Recognition of a molecular chaperone by a helical minibinder

A lone tryptophan stands out in the binding site of this target, a molecular chaperone from Bacilli. The site is mostly helical, mixing nonpolar side chains with glutamines and a few acidic residues.

Target sequence: MKINITKLGLRKKSAEVKTTVGVVEKAQNLQIQLLKSDAVDFTNDDPLAVLETQKKMVQGLLQFMIDIFKLSDKEVEKIKSTLDFTDFQNFMAYVLFRFQGMSDEDWETVTKQQTEESADPKESN

Starting binder, 93 residues: SEREAIDYALDLLRKDPEKLLEVLKEEVKKKIEEVAEAGDKERAERIKENFEFEEELYKIALENYKRKGKGHKQSYKLLATVAMGILQLVLSP

Predicted starting complex, target first:
């Protein structure tokens, strides 16, 4: 499967990834962590434990990208130093969506659907 | 067809994501029964376990999407990803 990686800001613009059962299972586990992170309430429990969990999630996502995209140490340092964390998470959402067997066109459809739901912009404050 | 199923699910996701979950649940139940009747009880059990897990993810994703509302671009994308994951349980050969 060829994945568009232009958003990582590297010289390579695409990567060939084998979607083996093991890779897909790892991607699903990271999706679980993303959903749990999205649901976290920093005011509820031990905030240090929550932050440590968030750190492990980020490290797991990054290690997964290193493994599937064959990233060098220099590429990893460039990503860490230049990529906005929100953009990093959005890229991971895109990768996980592709791993469900969806196309780039399907991702565009989902993106457009989200824009339609957000078509009322007066609440942005 | 697979294309038609994807298009239908994405359209229903936009209109009524709670209804989509109910539709997917019924289709997964049919798939589990079909696989079990074909004699592959281990695969039927794996599909069941995967769905139970994915259903909980869908409920979390839907709750996040509803709570955060519009402007939280990742919540809808994560919800769509889980929905397509469940659909793949139905579409897998």
């Amino acid at each position: 499967m060829k994945i568009n990686i232009t958003k990582l800001g590297l010289r390579k613009k695409s990567a060939e990834v084998k979607t083996t059962v093991g890779v897909v299972e790892k991607a699903q586990n990271l999706q679980i962590q993303l959903l749990k992170s999205d649901a976290v309430d920093f005011t509820n429990d031990d905030p240090l434990a929550v932050l440590e969990t968030q750190k492990k999630m980020v490290q797991g996502l990054l290690q997964f990208m290193i493994d599937i995209f064959k990233l060098s140490d220099k590429e990893v340092e460039k990503i860490k130093s230049t990529l906005d964390f929100t953009d990093f998470q959005n890229f991971m959402a895109y990768v996980l969506f592709r791993f469900q067997g969806m196309s780039d066109e399907d991702w565009e459809t989902v993106t457009k659907q989200q824009t339609e739901e957000s078509a009322d912009p007066k609440e942005s404050n | 067809s697979e294309r038609e199923a994807i298009d239908y699910a994405l359209d229903l996701l936009r209109k009524d994501p709670e209804k989509l979950l109910e539709v997917l649940k019924e289709e997964v139940k049919k798939k589990i029964e079909e696989v079990a009747e074909a004699g592959d009880k281990e695969r039927a059990e794996r599909i069941k376990e995967n769905f139970e897990f994915e259903e909980e993810l869908y409920k979390i994703a839907l709750e996040n999407y509803k709570r955060k509302g519009k402007g939280h671009k990742q919540s809808y994308k994560l919800l769509a990803t889980v929905a397509m994951g469940i659909l793949q349980l139905v579409l897998s050969p």

All structures and binding effects described here are computed predictions, with no experimental measurement behind them. Each mutant is made from the best design so far and compared with it.

1. Val90Ile enlarges a residue in the binder's fourth helix that has no lasting contact with the target. Introduced into this binder, it is predicted to be neutral for binding and is not kept. Isoleucine finds no partner either, which probably explains the indifference.

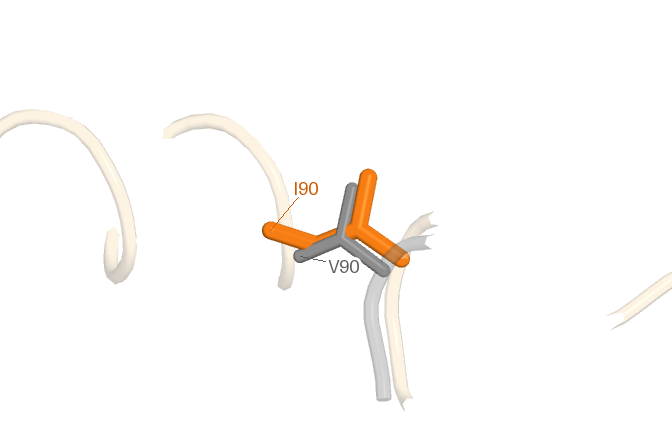
Val90Ile, with the old side chain gray and the new one orange; target residues, blue in close-ups, are too distant to appear here. Throughout, dashed lines are the polar contacts of just the one model drawn; some don't hold up in repeat predictions, and the text doesn't count them.

2. Gly71Ala adds a methyl group in the loop before helix 4, where glycine makes no steady target contact. Our model estimates that binding is essentially unchanged, and glycine stays. The alanine also remains free of the target.

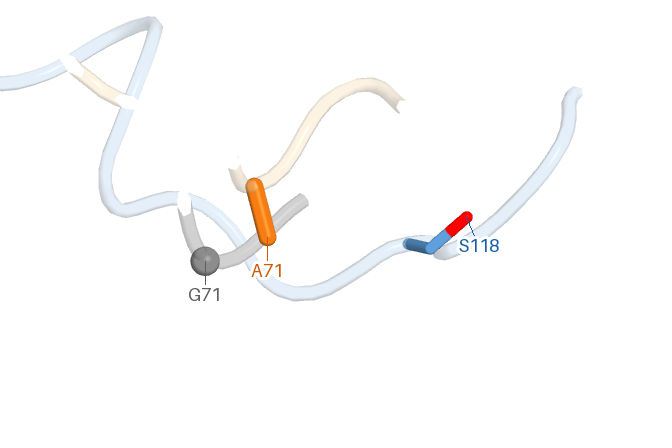
Gly71Ala, with target Ser118.

3. Glu54Gln removes a charge from a helix 3 residue that grazes target Gln28. With this replacement, predicted binding stays about where it was, and glutamate is retained. The glutamine holds no steady contact, but there was apparently little to lose.

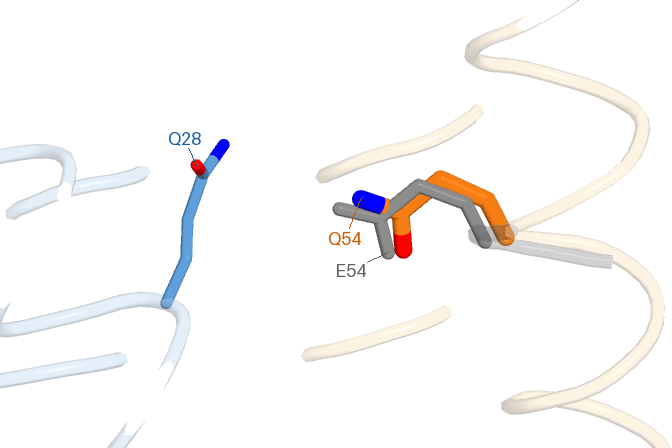
Glu54Gln, with target Gln28.

4. Thr81Val exchanges a hydroxyl for a methyl in helix 4, where threonine rests against target Leu96, Phe97 and Gln100. Relative to the best design so far, it makes the predicted interaction stronger and is carried forward. Valine keeps the Leu96 and Phe97 contacts, reaches Gln31 and forms a backbone hydrogen bond with Gln100. A wholly nonpolar side chain of similar size probably suits this greasy patch better. Elsewhere, binder Arg14 gains a salt bridge to target Glu117.

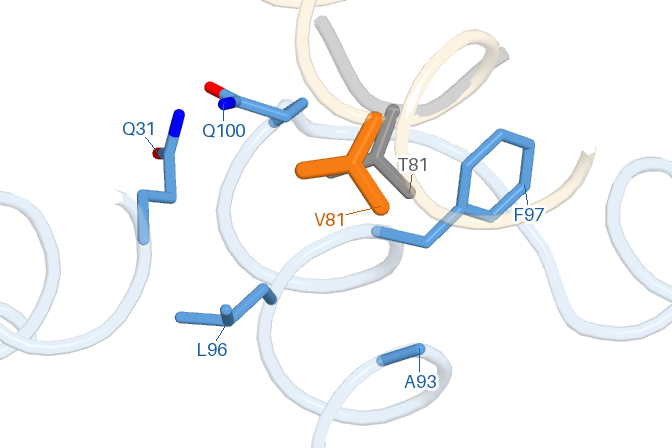
Thr81Val, with target Gln31, Ala93, Leu96, Phe97 and Gln100.

5. Lys68Leu replaces a helix 3 lysine that forms a salt bridge with target Asp38 and hydrogen-bonds to its backbone. Once it is introduced, the binder is predicted to be neither tighter nor weaker, and lysine stays. Leucine simply leans on Asp38, while binder Gln74 gains a hydrogen bond to that residue, perhaps offsetting the loss.

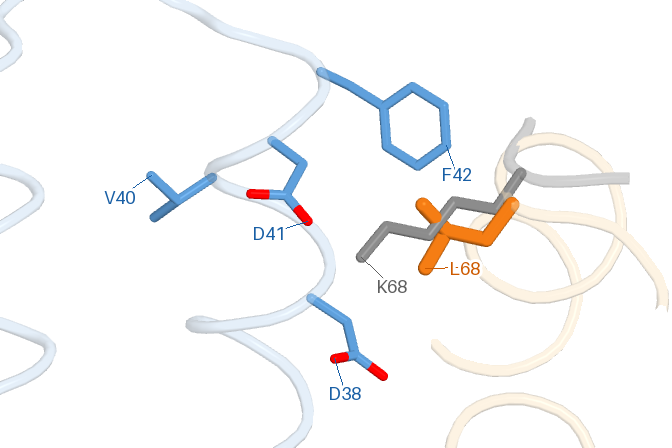
Lys68Leu, with target Asp38, Val40, Asp41 and Phe42.

6. Lys73His and Ala80Ile together alter helix 4, where the lysine touches target Gln114 and the alanine touches Val110. The pair is a large setback for predicted binding and is discarded. His73 only brushes Gln114. Ile80 still meets Val110, but binder Tyr76 loses that contact, and binder Leu10 and Arg14 lose contacts with target Gln113. The bulky isoleucine may wedge the surfaces apart, although this mutant alone cannot separate the two replacements.

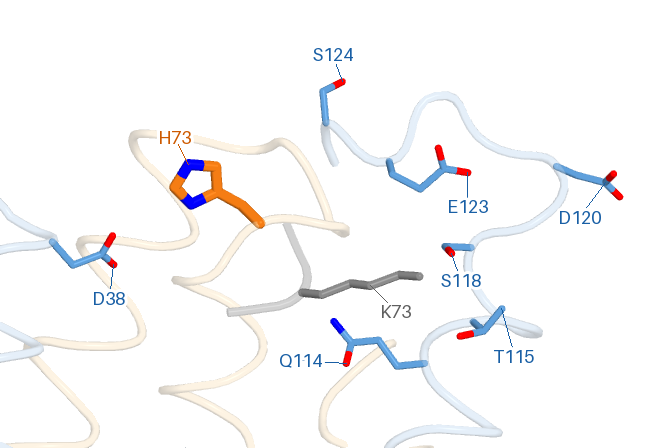
Lys73His, with target residues including Asp38, Gln114, Thr115 and Ser118.

7. Asn64Arg lengthens a helix 3 residue that hydrogen-bonds to the backbone of target Leu35 and lies against Asp38 and Ala39. Our model estimates that binding is greatly diminished, so asparagine stays. Arginine keeps only the Ala39 contact, and binder Arg67 and Val81 also lose hydrogen bonds to the target. A short amide seems to fit against this stretch of backbone where a long cation cannot, despite the nearby acid.

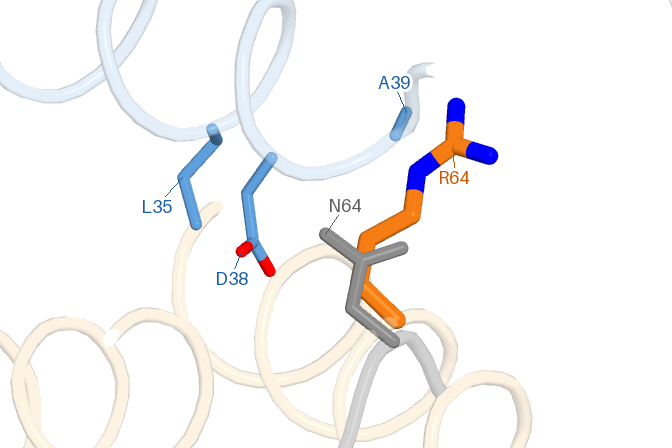
Asn64Arg, with target Leu35, Asp38 and Ala39.

8. Gly71Tyr and Lys73Tyr replace the loop glycine, which now skims target Asp120, and the lysine beside target Gln114. When it comes to this pair, computed binding stays about the same, and neither is kept. Tyr71 finds no steady partner, while Tyr73 preserves the Gln114 contact and adds a backbone hydrogen bond to it. The rings appear to be tolerated without adding much.

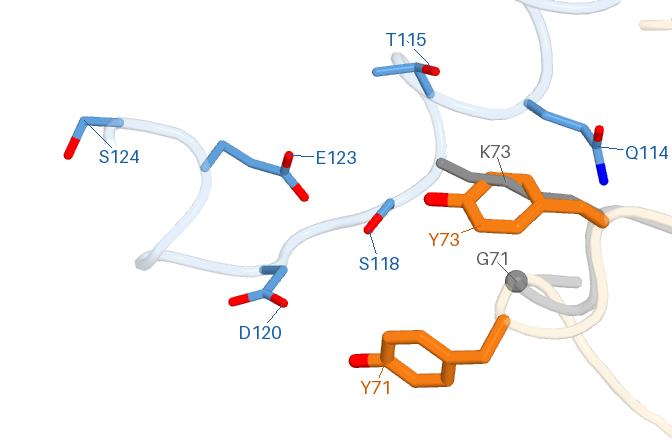
Gly71Tyr and Lys73Tyr, with target residues including Gln114, Ser118 and Asp120.

9. Lys73His alone replaces the lysine that touches target Gln114. Relative to the best design so far, the modelled interaction is neither stronger nor weaker, and lysine stays. Histidine rests on Gln114 and hydrogen-bonds to it, without evident benefit. The large loss in mutant 6 therefore points to Ala80Ile, by itself or in combination with the histidine.

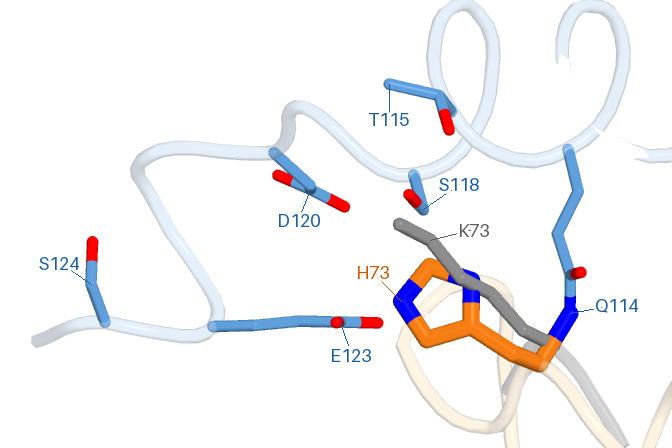
Lys73His, with target residues including Gln114, Thr115 and Ser118.

10. Ser75His puts a ring in place of a helix 4 hydroxyl that hydrogen-bonds to target Asp38. Once it is introduced, the design becomes a weaker binder in the prediction, so serine is retained. Histidine touches Asp38 without that bond, and binder Asn64 loses its bond to the target's Leu35 backbone. The ring probably crowds a spot suited to a small donor.

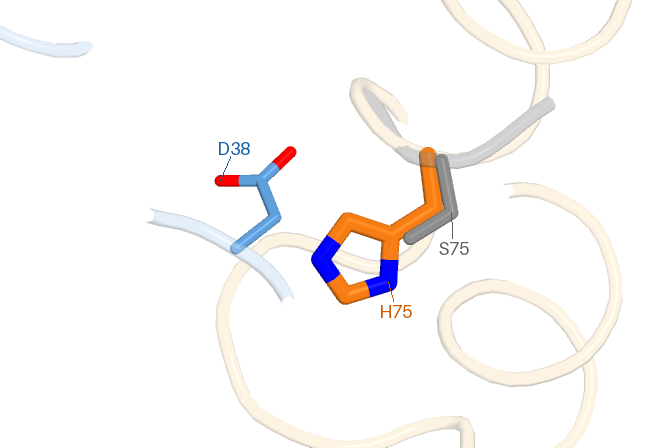
Ser75His, with target Asp38.

11. Glu54Pro places proline in helix 3, where glutamate lightly touches target Gln28 and Gln31. In this binder it is a neutral change for predicted binding and is not kept. Proline has no lasting target contact. Although it often disturbs helices, any such cost is not evident here.

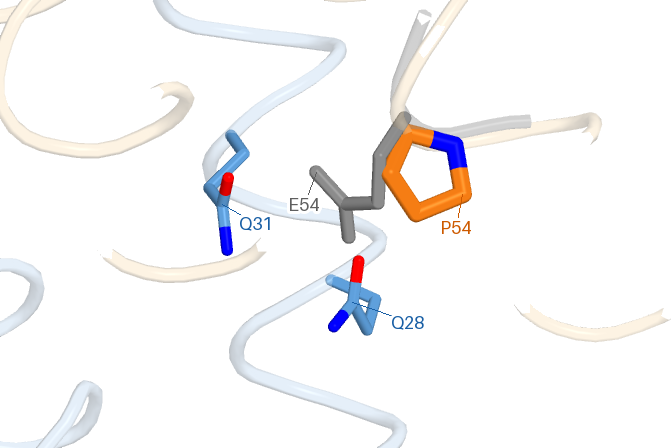
Glu54Pro, with target Gln28 and Gln31.

12. Val81Leu and Gly85Ser enlarge two helix 4 residues: the valine contacts target Gln31, Leu96, Phe97 and Gln100, and the glycine just reaches Gln100. Our model estimates that the pair diminishes binding, and both are dropped. Ser85 hydrogen-bonds to Gln31 and Gln100. Leu81 keeps the packing but lacks the backbone bond to Gln100, and binder Asn64 loses its bond to target Leu35. Added bulk may shift the helix, though neither replacement can be singled out.

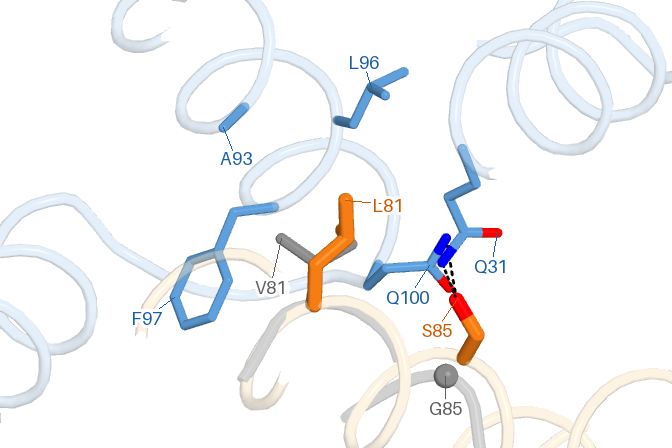
Val81Leu and Gly85Ser, with target Gln31, Ala93, Leu96, Phe97 and Gln100.

13. Val82Pro places proline in helix 4, where valine lightly touches target Gln31 and Leu35. With this replacement, predicted binding gets better, and it is carried forward. Proline only grazes Gln31 and Gln100, so its own contacts do not explain the gain. The helix may settle differently: binder Ala80 now meets target Phe97, Val81 rests against target Gln100, and binder Glu54 hydrogen-bonds to that glutamine. Binder Asp7 also no longer sits close to the like charge of target Asp106, although the Arg14 salt bridge is lost.

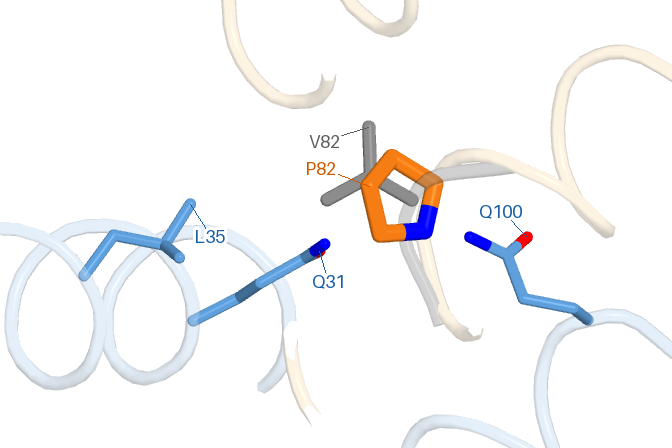
Val82Pro, with target Gln31, Leu35 and Gln100.

14. Tyr76Phe removes the hydroxyl from a helix 4 ring that lies against target Val110, Gln113 and Gln114 and hydrogen-bonds to Gln113. Compared with the best design so far, the predicted interaction is about as strong, and tyrosine stays. Phenylalanine gives up Gln113 but keeps Val110 and Gln114, suggesting that the hydroxyl is dispensable.

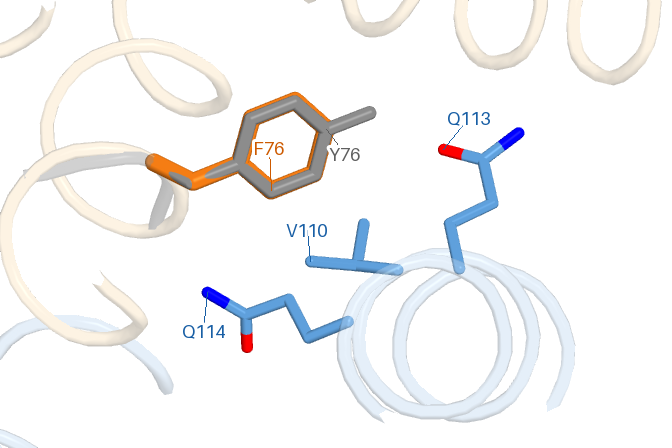
Tyr76Phe, with target Val110, Gln113 and Gln114.

15. Lys73Glu reverses the charge of the helix 4 residue touching target Gln114. Once it is introduced, the binder is expected to be neither tighter nor weaker, and the replacement is not kept. Glutamate makes the same contact, which apparently depends little on charge.

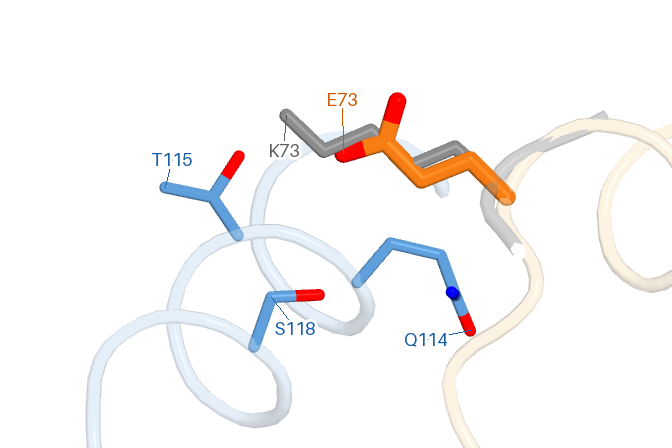
Lys73Glu, with target Gln114, Thr115 and Ser118.

16. Pro82Tyr puts a large aromatic group where the helix 4 proline skims target Gln31 and Gln100. Introduced into this binder, it is a predicted setback, so proline stays. Tyrosine presses on Gln31 and hydrogen-bonds to its backbone, but binder Glu54 and Val81 lose their bonds to target Gln100, and binder Asn64 its bond to target Leu35. The local gain seems to cost the wider fit.

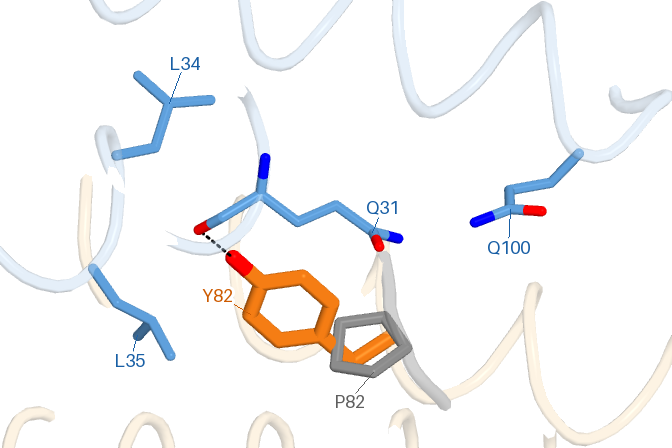
Pro82Tyr, with target Gln31, Leu34, Leu35 and Gln100.

17. Arg14Phe and Lys77Tyr replace a helix 1 arginine touching target Gln113 and a helix 4 lysine touching target Trp107. Our model estimates that the pair boosts binding, and both are carried forward. Phe14 keeps the Gln113 contact, while Tyr77 spreads across target Asn90, Trp107, Val110, Thr111 and Gln114. Better filling of the space beside the tryptophan is a plausible reason, but neither replacement is tested alone.

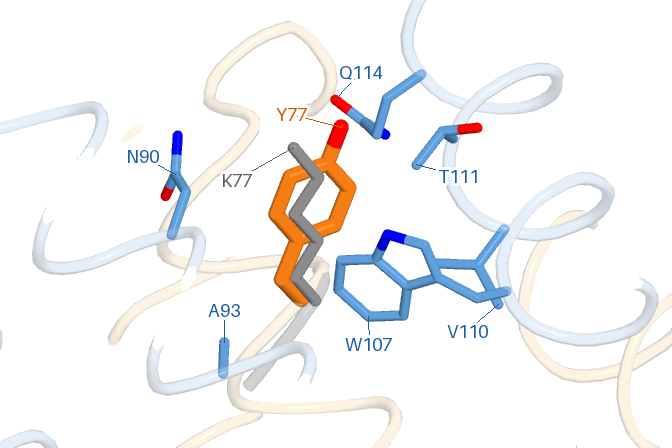
Lys77Tyr, with target Asn90, Ala93, Trp107, Val110, Thr111 and Gln114.

18. Gln74Lys adds a positive charge in helix 4, where glutamine rests on target Gln89. Here, predicted binding stays about where it was, and glutamine is retained. Lysine keeps the contact, hydrogen-bonds to Gln89 and forms a salt bridge with target Asp38, while binder Lys68 loses its bond to the Asp38 backbone. The two lysines may be competing for one partner.

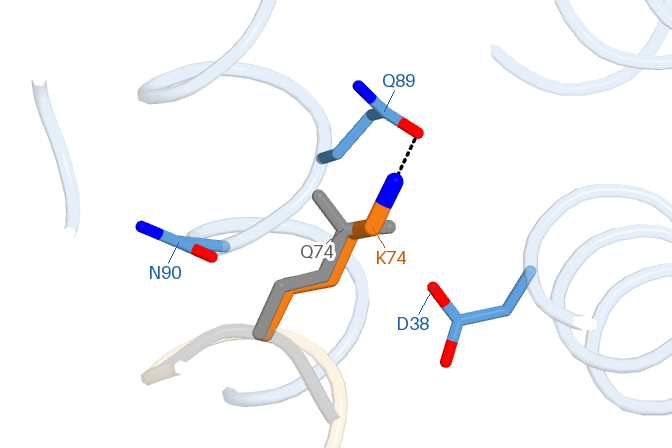
Gln74Lys, with target Asp38, Gln89 and Asn90.

The best design overall is mutant 17, carrying Arg14Phe, Lys77Tyr, Thr81Val and Val82Pro. It is predicted to bind far better than the starting binder, and its interface is modelled with confidence.

Final sequence: SEREAIDYALDLLFKDPEKLLEVLKEEVKKKIEEVAEAGDKERAERIKENFEFEEELYKIALENYKRKGKGHKQSYYLLAVPAMGILQLVLSP

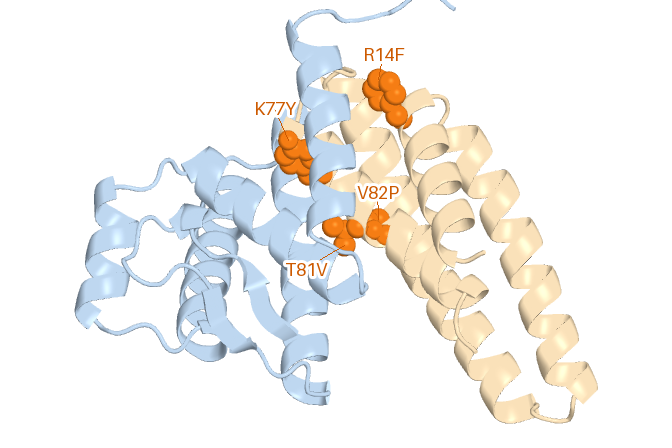
The final complex, with the target pale blue, the binder pale orange and side chains that differ from the start shown as orange spheres.

The predictions favor a binder whose fourth helix fits closely against the target's nonpolar residues. They favor compact valine at binder position 81 against target Leu96 and Phe97, probably a small residue at 80 against Val110, and proline over valine or tyrosine at 82. Aromatic rings at 76 and 77 cover the target surface around Trp107, Val110 and Gln114, with Tyr77 supported only in company with Phe14. Binder Ile6, Leu10, Phe53, Leu57, Leu78 and Met84 supply further packing, though they remain untested.

Around target Leu35 and Asp38, the predictions favor short hydrogen-bond donors, binder Asn64 and Ser75. They argue against arginine at 64, histidine at 75 and added bulk around positions 80 to 85, even when that bulk brings new hydrogen bonds. Binder positions 54, 68, 71, 73, 74 and 90 tolerate the replacements tried singly there, but offer no predicted gain.